# Mutating an antibody Fv against proteasome assembly chaperone 3

The starting design is an antibody Fv that sits against a mostly helical face of proteasome assembly chaperone 3 from Nitrososphaerota.

Target sequence: MSSSDHRTIAVETENRKFDVKILKYENAFFISISEGPSRLGGMIISIGSGPSPSSSEIIPTRQDSLFLKLISQKMASEIRGLCIVSLSVQHELGAGPSKVLIEKITEAIRS

Starting design: VH: QVQLQESGPGLVKPSETLSLTCSISGVNILFYYWSWIRQSPGKGLEWIGYIHLLGITNYNPSLKSRLTISVDTSKNQFSLKITSVTAADTAVYYCASQDVFYFDYFEYWGQGTPVTVSS VL: EIVLTQSPATLSVSPGGRASLSCRASQSIGKSLSWYQQKPGQAPRLVIYGASNLATDISPRFSGSRSGTDFNLTISRMQSGDFAVYFCQQGSSSSSTFGQGTKLEIK

Predicted structure:
């Protein structure tokens, strides 16, 4: 049991609290981000085979679609594999929470 | 092939606004913080600030009150405006990229564009 | 503000020789120090990142090291293209600063 195969990170910023769950596979990441209840939300999958990863929406959303695209594509490109990202938030992230979430996910993956 | 190219006026009058544009090609624009850096004989290399498409910005505190960085995704360009310029703003201006995961260094640089502030 | 102090200001080395350049940080920055080479009329070019990692397409004659807040760039078997100005740089998510540079010239 390696705890490096799954991680749970609590993120608090701008009086908002997010739970980030990261599942690592040999060829993939599954990342879920939830605010409040532990739910799946807007969801995207990306496949990275080089500098131009491709994406497909599993559960479409207009809110934070660029954030979902960034995380899923960047992660898929880093491992040359798959990344699924789910985001369930109570309202739009905004620039501040987006930056903090990027940083926390980066820290968790580098460790 | 990644290319960054600065453009804008090489001469700006004191108290006016310096305005520069950087054109980006050969890279996924979403993956980077897009930065401005300048170089002068008096201050050497000085980080100005960056922008990301998610609306994330960060500005050098010494310049923040005069500084605007913006991005135009339809043109793959980002821009710099510095208001109320003085001779201290005379420098070569570079655009550069920081990977959002590896943000502690500048991976790609433009060739630089000289700007002189003079009456 | 984090200050990076480079020394010496100028270093003279014979072709084929070995250069060692120093950068000291005013406070702890971990391994978040990078080195750039700049030739006249050109932009800076990344040579070392993360204190000791060689950048893409950079000769392994370049190496970086760290001892606490003291960082070094070493260039072995100096070639004509290696004579330039070298800058160290630290970066975080909130700011970035550069050293004043070391000019590496032919002895």
């Amino acid at each position: 049991m390696s705890s490096s195969d799954h991680r749970t990170i609590a993120v608090e910023t701008e009086n908002r609290k997010f739970d980030v769950k990261i599942l690592k596979y040999e060829n993939a990441f599954f990342i879920s981000i939830s605010e409040g209840p532990s739910r799946l939300g807007g969801m995207i999958i990306s496949i990275g085979s080089g500098p131009s990863p491709s994406s497909s929406e599993i559960i479409p959303t207009r809110q934070d679609s660029l954030f979902l695209k960034l995380i899923s594509q960047k992660m898929a490109s880093e491992i040359r594999g798959l990344c699924i990202v789910s985001l369930s938030v109570q309202h739009e992230l905004g620039a501040g929470p987006s930056k903090v979430l990027i940083e926390k996910i980066t820290e968790a993956i580098r460790s | 092939q990644v290319q960054l190219q600065e453009s804008g006026p090489g001469l700006v009058k004191p108290s006016e606004t310096l305005s520069l544009t950087c054109s980006i090609s050969g890279v996924n624009i979403l993956f980077y913080y897009w930065s401005w850096i300048r170089q002068s004989p008096g201050k050497g290399l000085e980080w100005i600030g960056y922008i990301h498409l998610l609306g994330i910005t960060n500005y050098n505190p010494s310049l923040k009150s005069r500084l605007t960085i913006s991005v135009d995704t339809s043109k793959n360009q980002f821009s710099l405006k510095i208001t109320s310029v003085t001779a201290a703003d005379t420098a070569v201006y570079y655009c550069a990229s920081q990977d959002v995961f590896y943000f502690d260094y500048f991976e790609y640089w433009g060739q630089g564009t000289p700007v002189t502030v003079s009456s | 503000e984090i200050v990076l102090t480079q020394s010496p200001a100028t270093l003279s080395v014979s072709p084929g020789g070995r250069a060692s350049l120093s950068c000291r940080a005013s406070q702890s920055i971990g391994k978040s120090l990078s080195w750039y080479q700049q030739k006249p009329g050109q932009a800076p070019r990344l040579v070392i990142y993360g204190a000791s990692n060689l950048a893409t397409d950079i000769s392994p004659r370049f190496s970086g090291s760290r001892s606490g807040t003291d960082f070094n760039l070493t260039i072995s078997r100096m070639q004509s293209g290696d004579f330039a100005v070298y800058f160290c740089q630290q970066g975080s998510s909130s700011s970035s600063t550069f050293g004043q540079g070391t000019k590496l010239e032919i002895k």

Binder residues carry H: or L: for the heavy or light chain and are numbered sequentially along each; target residues have no prefix. CDR-H1 and CDR-H2 cover the target's hydrophobic L66, F67 and L70, with CDR-H2 also reaching A95 and K99. CDR-H3 lies among K74, E78 and R110, and CDR-L3 hydrogen-bonds to K99 and E103.

All structures and binding effects here are computed, with no experimental test. Each variant is built on and compared with the best design so far, called the reference.

## H:F31I

H:F31 rests against L70, Q73 and K74. If I'm considering ordering H:F31I, should I expect better or worse binding than the reference?

Far worse; predicted binding drops sharply. The variant has no reliable placement from which to read new contacts. A short, branched isoleucine probably cannot span the surface the ring covers.

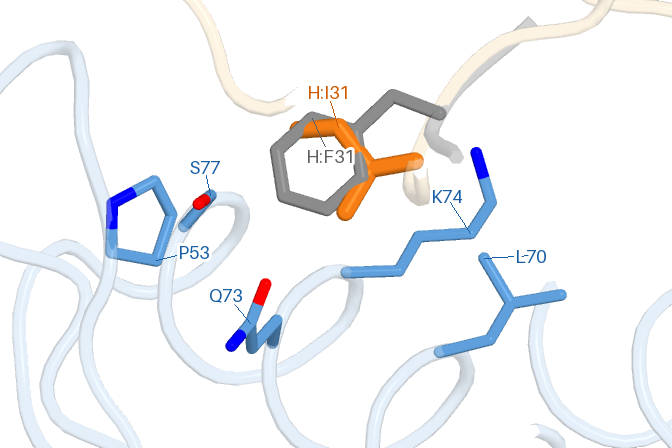
H:F31I near P53, L70, Q73, K74 and S77, with the old side chain gray, the new one orange and target residues blue. Each close-up shows one of several predicted models, with close polar atoms joined by dashes; the description keeps to bonds found in a majority of the models.

## H:F31V and H:I56D

H:F31 meets L70, Q73 and K74, while H:I56 lies against A95 and K99. Does H:F31V with H:I56D improve predicted binding?

No, it is a large regression, and the pose becomes uncertain. Valine removes hydrophobic surface and aspartate puts charge into a nonpolar contact, so either could be responsible.

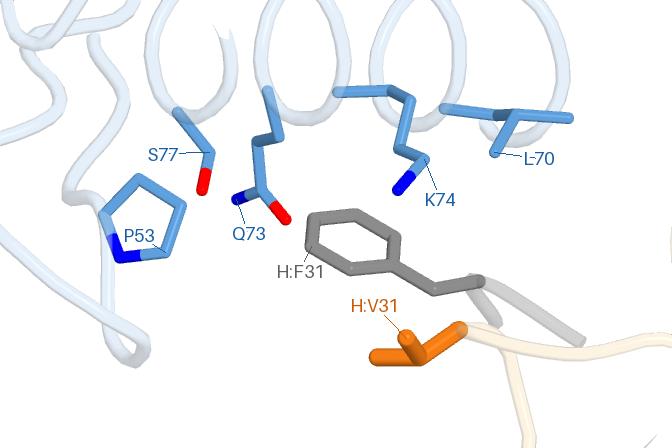
H:F31V overlaid on the reference pose, beside L70, Q73 and K74.

## H:Y33F and L:S93G

H:Y33 grazes K99 and I102, and L:S93 hydrogen-bonds to E103 and, through a backbone contact, K99. Is the variant with H:Y33F and L:S93G expected to bind more tightly?

No; predicted binding is much weaker, with no dependable pose. Each mutation removes a hydroxyl, and glycine may also loosen CDR-L3, but their effects cannot be separated.

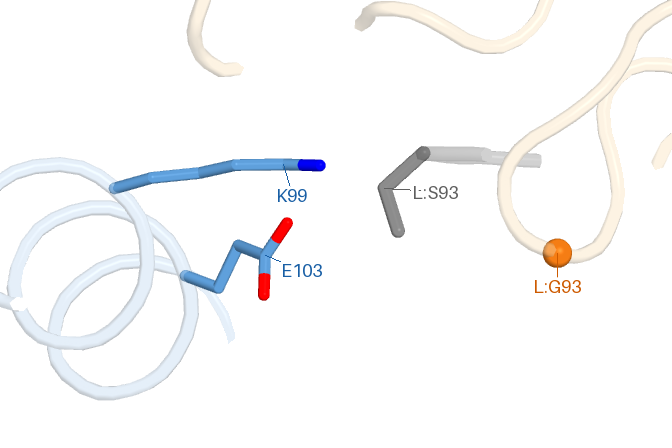
L:S93G overlaid on the reference pose, beside K99 and E103.

## H:F101K

H:F101 nestles among K74, M75, E78 and T106 and shares a backbone hydrogen bond with R110. Is H:F101K predicted to be favorable or unfavorable?

Strongly unfavorable, and the modeled binder finds no clear position. Lysine probably fills the ring's space poorly while bringing positive charge near K74 and R110.

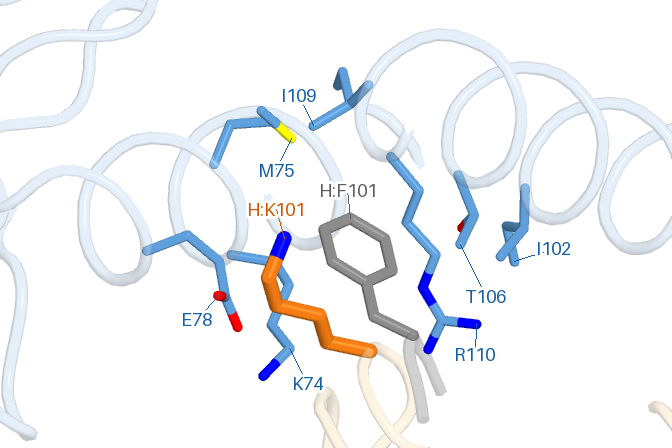
H:F101K overlaid on the reference pose, among K74, M75, E78, T106 and R110.

## H:I56G

H:I56 leans on A95 and K99. Would an order for H:I56G be expected to give me a better or worse binder?

A much worse one, by prediction, and its contacts cannot be assigned. Glycine removes the side chain, which likely leaves a gap and makes CDR-H2 more flexible.

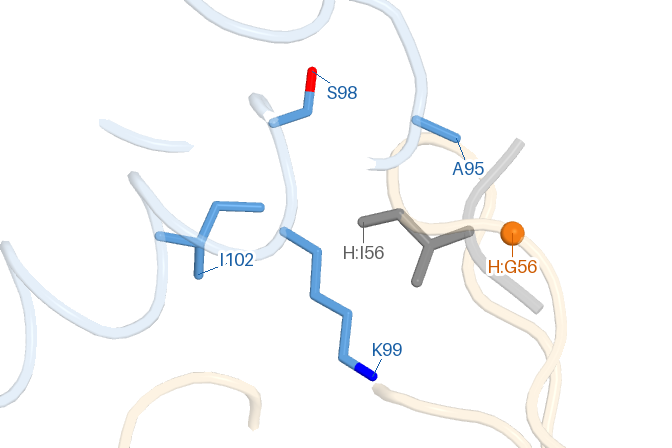
H:I56G beside A95, S98, K99 and I102.

## H:I56L

H:I56L replaces the isoleucine touching A95 and K99 with its isomer. Is this an improvement in modeled binding?

No, a large regression, again without a trustworthy pose. Since leucine is similarly hydrophobic, shape seems to matter: isoleucine's branch next to the backbone may fit the helix or steady the loop.

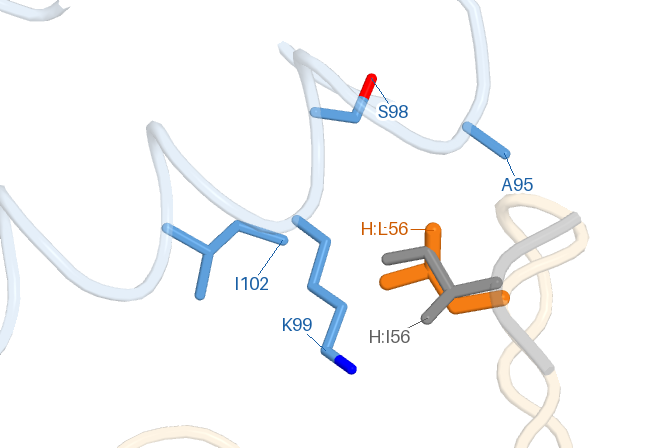
H:I56L beside A95, S98, K99 and I102.

## H:F31Y and H:L54S

H:F31 contacts L70, Q73 and K74, and H:L54 covers L66 and F67. Do H:F31Y and H:L54S together tighten predicted binding?

No; it is far weaker, and the binder's placement is unclear. Serine is probably too small and polar for the hydrophobic patch, though tyrosine's added hydroxyl could also interfere.

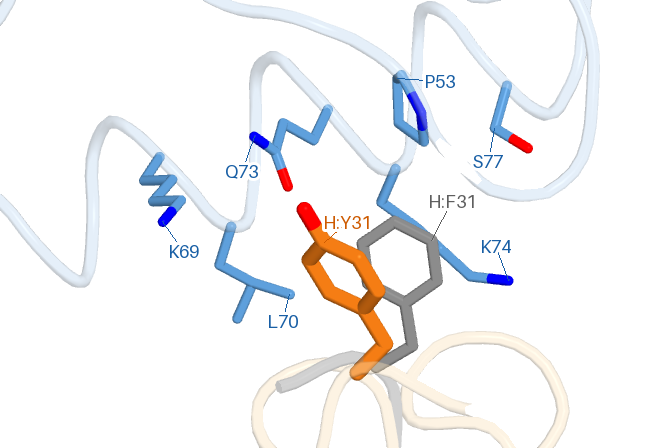
H:F31Y overlaid on the reference pose, beside K69, L70, Q73 and K74.

## H:Y102D

H:Y102 hydrogen-bonds to E78 and lies along R110. Does H:Y102D look favorable or unfavorable for binding?

Strongly unfavorable in the prediction, with no convincing complex. Aspartate could in principle pair with R110, but it likely gives up the ring's packing and repels E78.

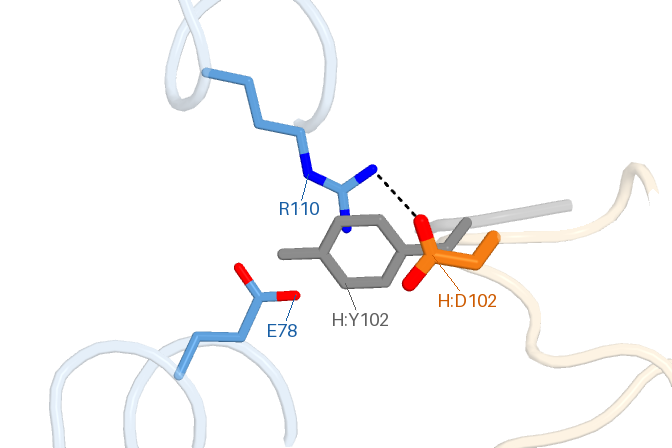
H:Y102D beside E78 and R110.

## H:N28Q and H:Y50T

H:N28 hydrogen-bonds to Q73, while H:Y50 only brushes K99. Before I order H:N28Q with H:Y50T, is it predicted to bind better or worse?

Neither; predicted binding is about the same, so the starting design remains the reference. H:Q28 just skims P53 and Q73, and H:T50 makes no consistent contact. Elsewhere, H:V100 gains contact with L70 and L:S94 hydrogen-bonds to K99, which may offset the lost bond to Q73.

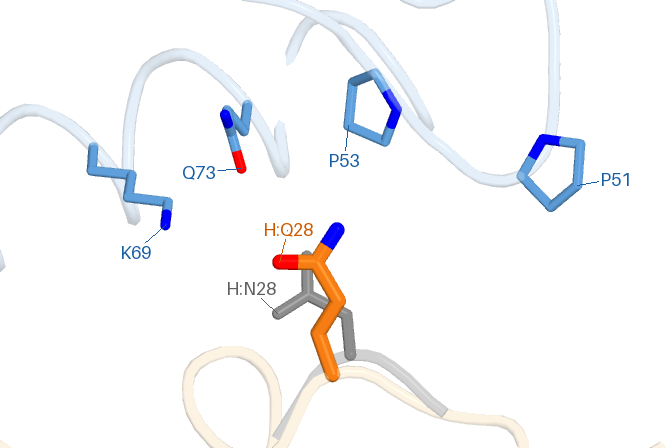
H:N28Q beside P51, P53, K69 and Q73.

## H:L30F

H:L30 tucks against L66, K69 and L70. Does H:L30F represent an improvement in computed binding?

No, a large regression that leaves the pose in doubt. The rigid ring is probably too bulky for a space that accommodates leucine.

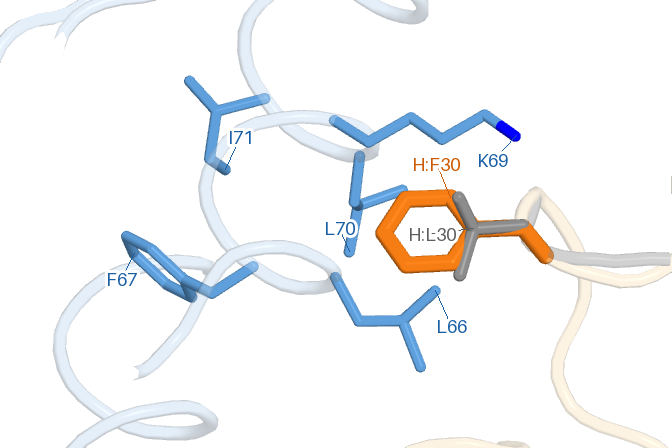
H:L30F overlaid on the reference pose, beside L66, F67, K69 and L70.

## H:L30Y and H:Y102W

H:L30 sits against L66, K69 and L70, and H:Y102 bridges E78 and R110. Should H:L30Y with H:Y102W be expected to bind more tightly than the reference?

No; modeled binding is much weaker, and no reliable contacts emerge. Tyrosine may crowd the leucine's site, while tryptophan lacks the hydroxyl that presumably engages E78. Either could contribute.

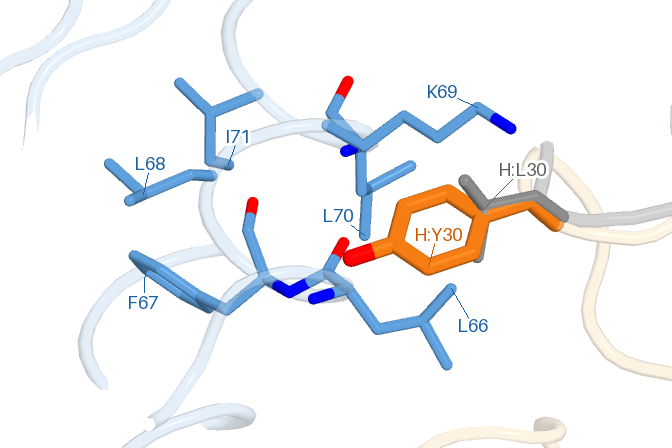
H:L30Y from the double variant, overlaid on the reference pose beside L66, F67, K69 and L70.

## H:L30Y

Here only the leucine touching L66, K69 and L70 changes. Is H:L30Y alone favorable or unfavorable for predicted binding?

Strongly unfavorable, with the placement again unresolved. As with phenylalanine, crowding is the likely cause. This mutation suffices to explain the preceding result, so the effect of H:Y102W remains unknown.

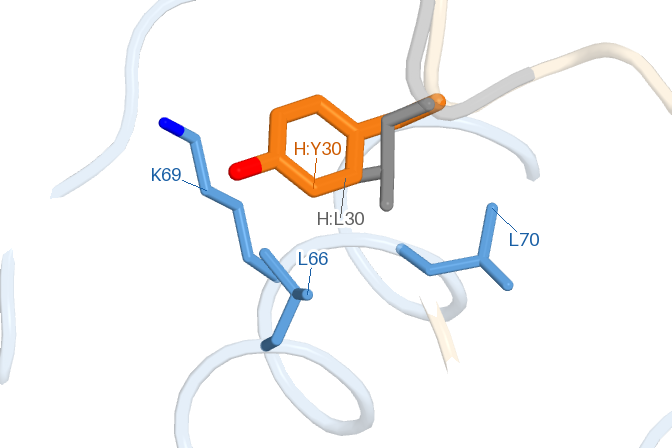
H:L30Y overlaid on the reference pose, beside L66, K69 and L70.

## H:F103P and L:S92A

Neither H:F103 nor L:S92 touches the target consistently. If I order H:F103P with L:S92A, should I expect better or worse binding?

Better; predicted binding improves, and both mutations carry forward in the new reference. Neither new residue makes a lasting target contact, and L:S93 loses its hydrogen bonds to K99 and E103, so the contacts do not explain the gain. Proline might stiffen CDR-H3 in a useful shape, but neither mutation can be credited alone.

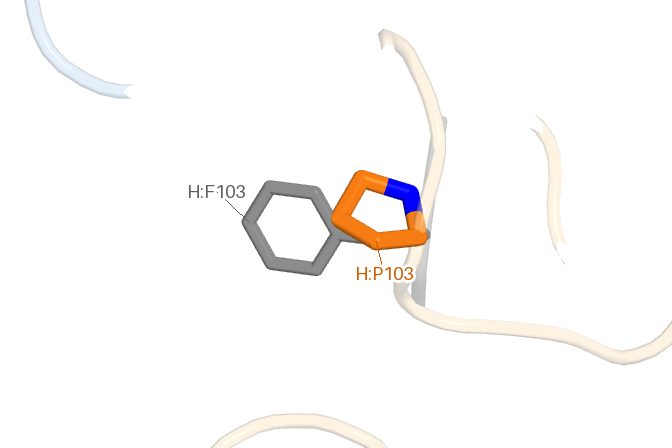
H:F103P, with no target residue close enough to be drawn.

## H:F31L and H:Y102R

H:F31 still meets L70, Q73 and K74, while H:Y102 rests against E78 and R110 and hydrogen-bonds to E78. Does H:F31L with H:Y102R improve on the reference's predicted binding?

No, it is a large regression, without a credible pose. Both positions lose an aromatic ring, and arginine may be repelled by R110 even with E78 nearby. How much each mutation costs is unclear.

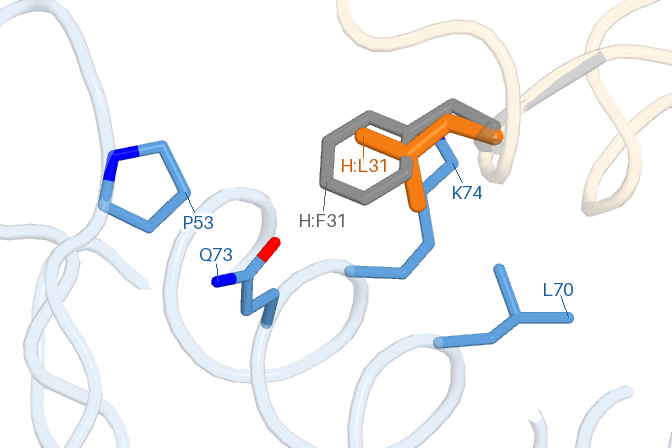
H:F31L overlaid on the reference pose, beside P53, L70, Q73 and K74.

## H:N58D

H:N58, in CDR-H2, has no regular contact with the target. Is the H:N58D variant predicted to bind more tightly than the reference?

Yes, modeled binding is tighter, and this variant becomes the reference. H:D58 makes no persistent contact either. Elsewhere, H:V100 regains contact with K74 and H:N28 loses its hydrogen bond to Q73. Longer-range attraction between the aspartate and K99 is plausible, but the contacts do not establish a cause.

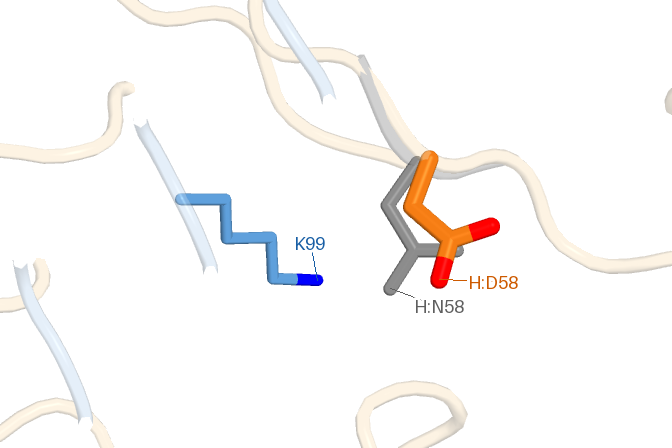
H:N58D near K99.

## The design with H:N58D, H:F103P and L:S92A

The best design overall carries these three mutations. It is predicted to bind far better than the start, and its interface is modeled with confidence.

Final design: VH: QVQLQESGPGLVKPSETLSLTCSISGVNILFYYWSWIRQSPGKGLEWIGYIHLLGITDYNPSLKSRLTISVDTSKNQFSLKITSVTAADTAVYYCASQDVFYPDYFEYWGQGTPVTVSS VL: EIVLTQSPATLSVSPGGRASLSCRASQSIGKSLSWYQQKPGQAPRLVIYGASNLATDISPRFSGSRSGTDFNLTISRMQSGDFAVYFCQQGASSSSTFGQGTKLEIK

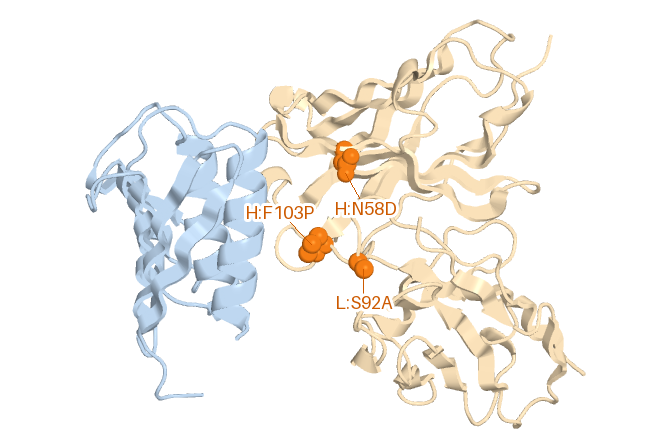
The final complex, with the target pale blue, the binder pale orange and side chains that differ from the start as orange spheres.

## What does this target want from a binder?

The predictions favor closely fitted hydrophobic side chains on the heavy chain: leucine at H:30 against L66, K69 and L70, leucine at H:54 over L66 and F67, and isoleucine at H:56 against A95, S98 and K99. They favor phenylalanine at H:31 across L70, Q73 and K74, phenylalanine at H:101 among K74, M75, E78 and T106, and tyrosine at H:102 to engage both E78 and R110. The case for H:L54 is less direct, since it changes only alongside another residue.

In the final model, H:V100 touches K74, H:D99 forms a salt bridge with K74 despite lying near E78, and H:Y50 hydrogen-bonds to K99. No variant isolates their value. The hydrogen bonds from H:N28 and L:S93 appear dispensable.

The predictions argue against phenylalanine or tyrosine at H:30, a smaller aliphatic residue at H:31, glycine or even leucine at H:56, lysine at H:101 and aspartate at H:102. They favor preserving the contact core and adjusting its neighbors, with aspartate at H:58 and the pairing of proline at H:103 with alanine at L:92.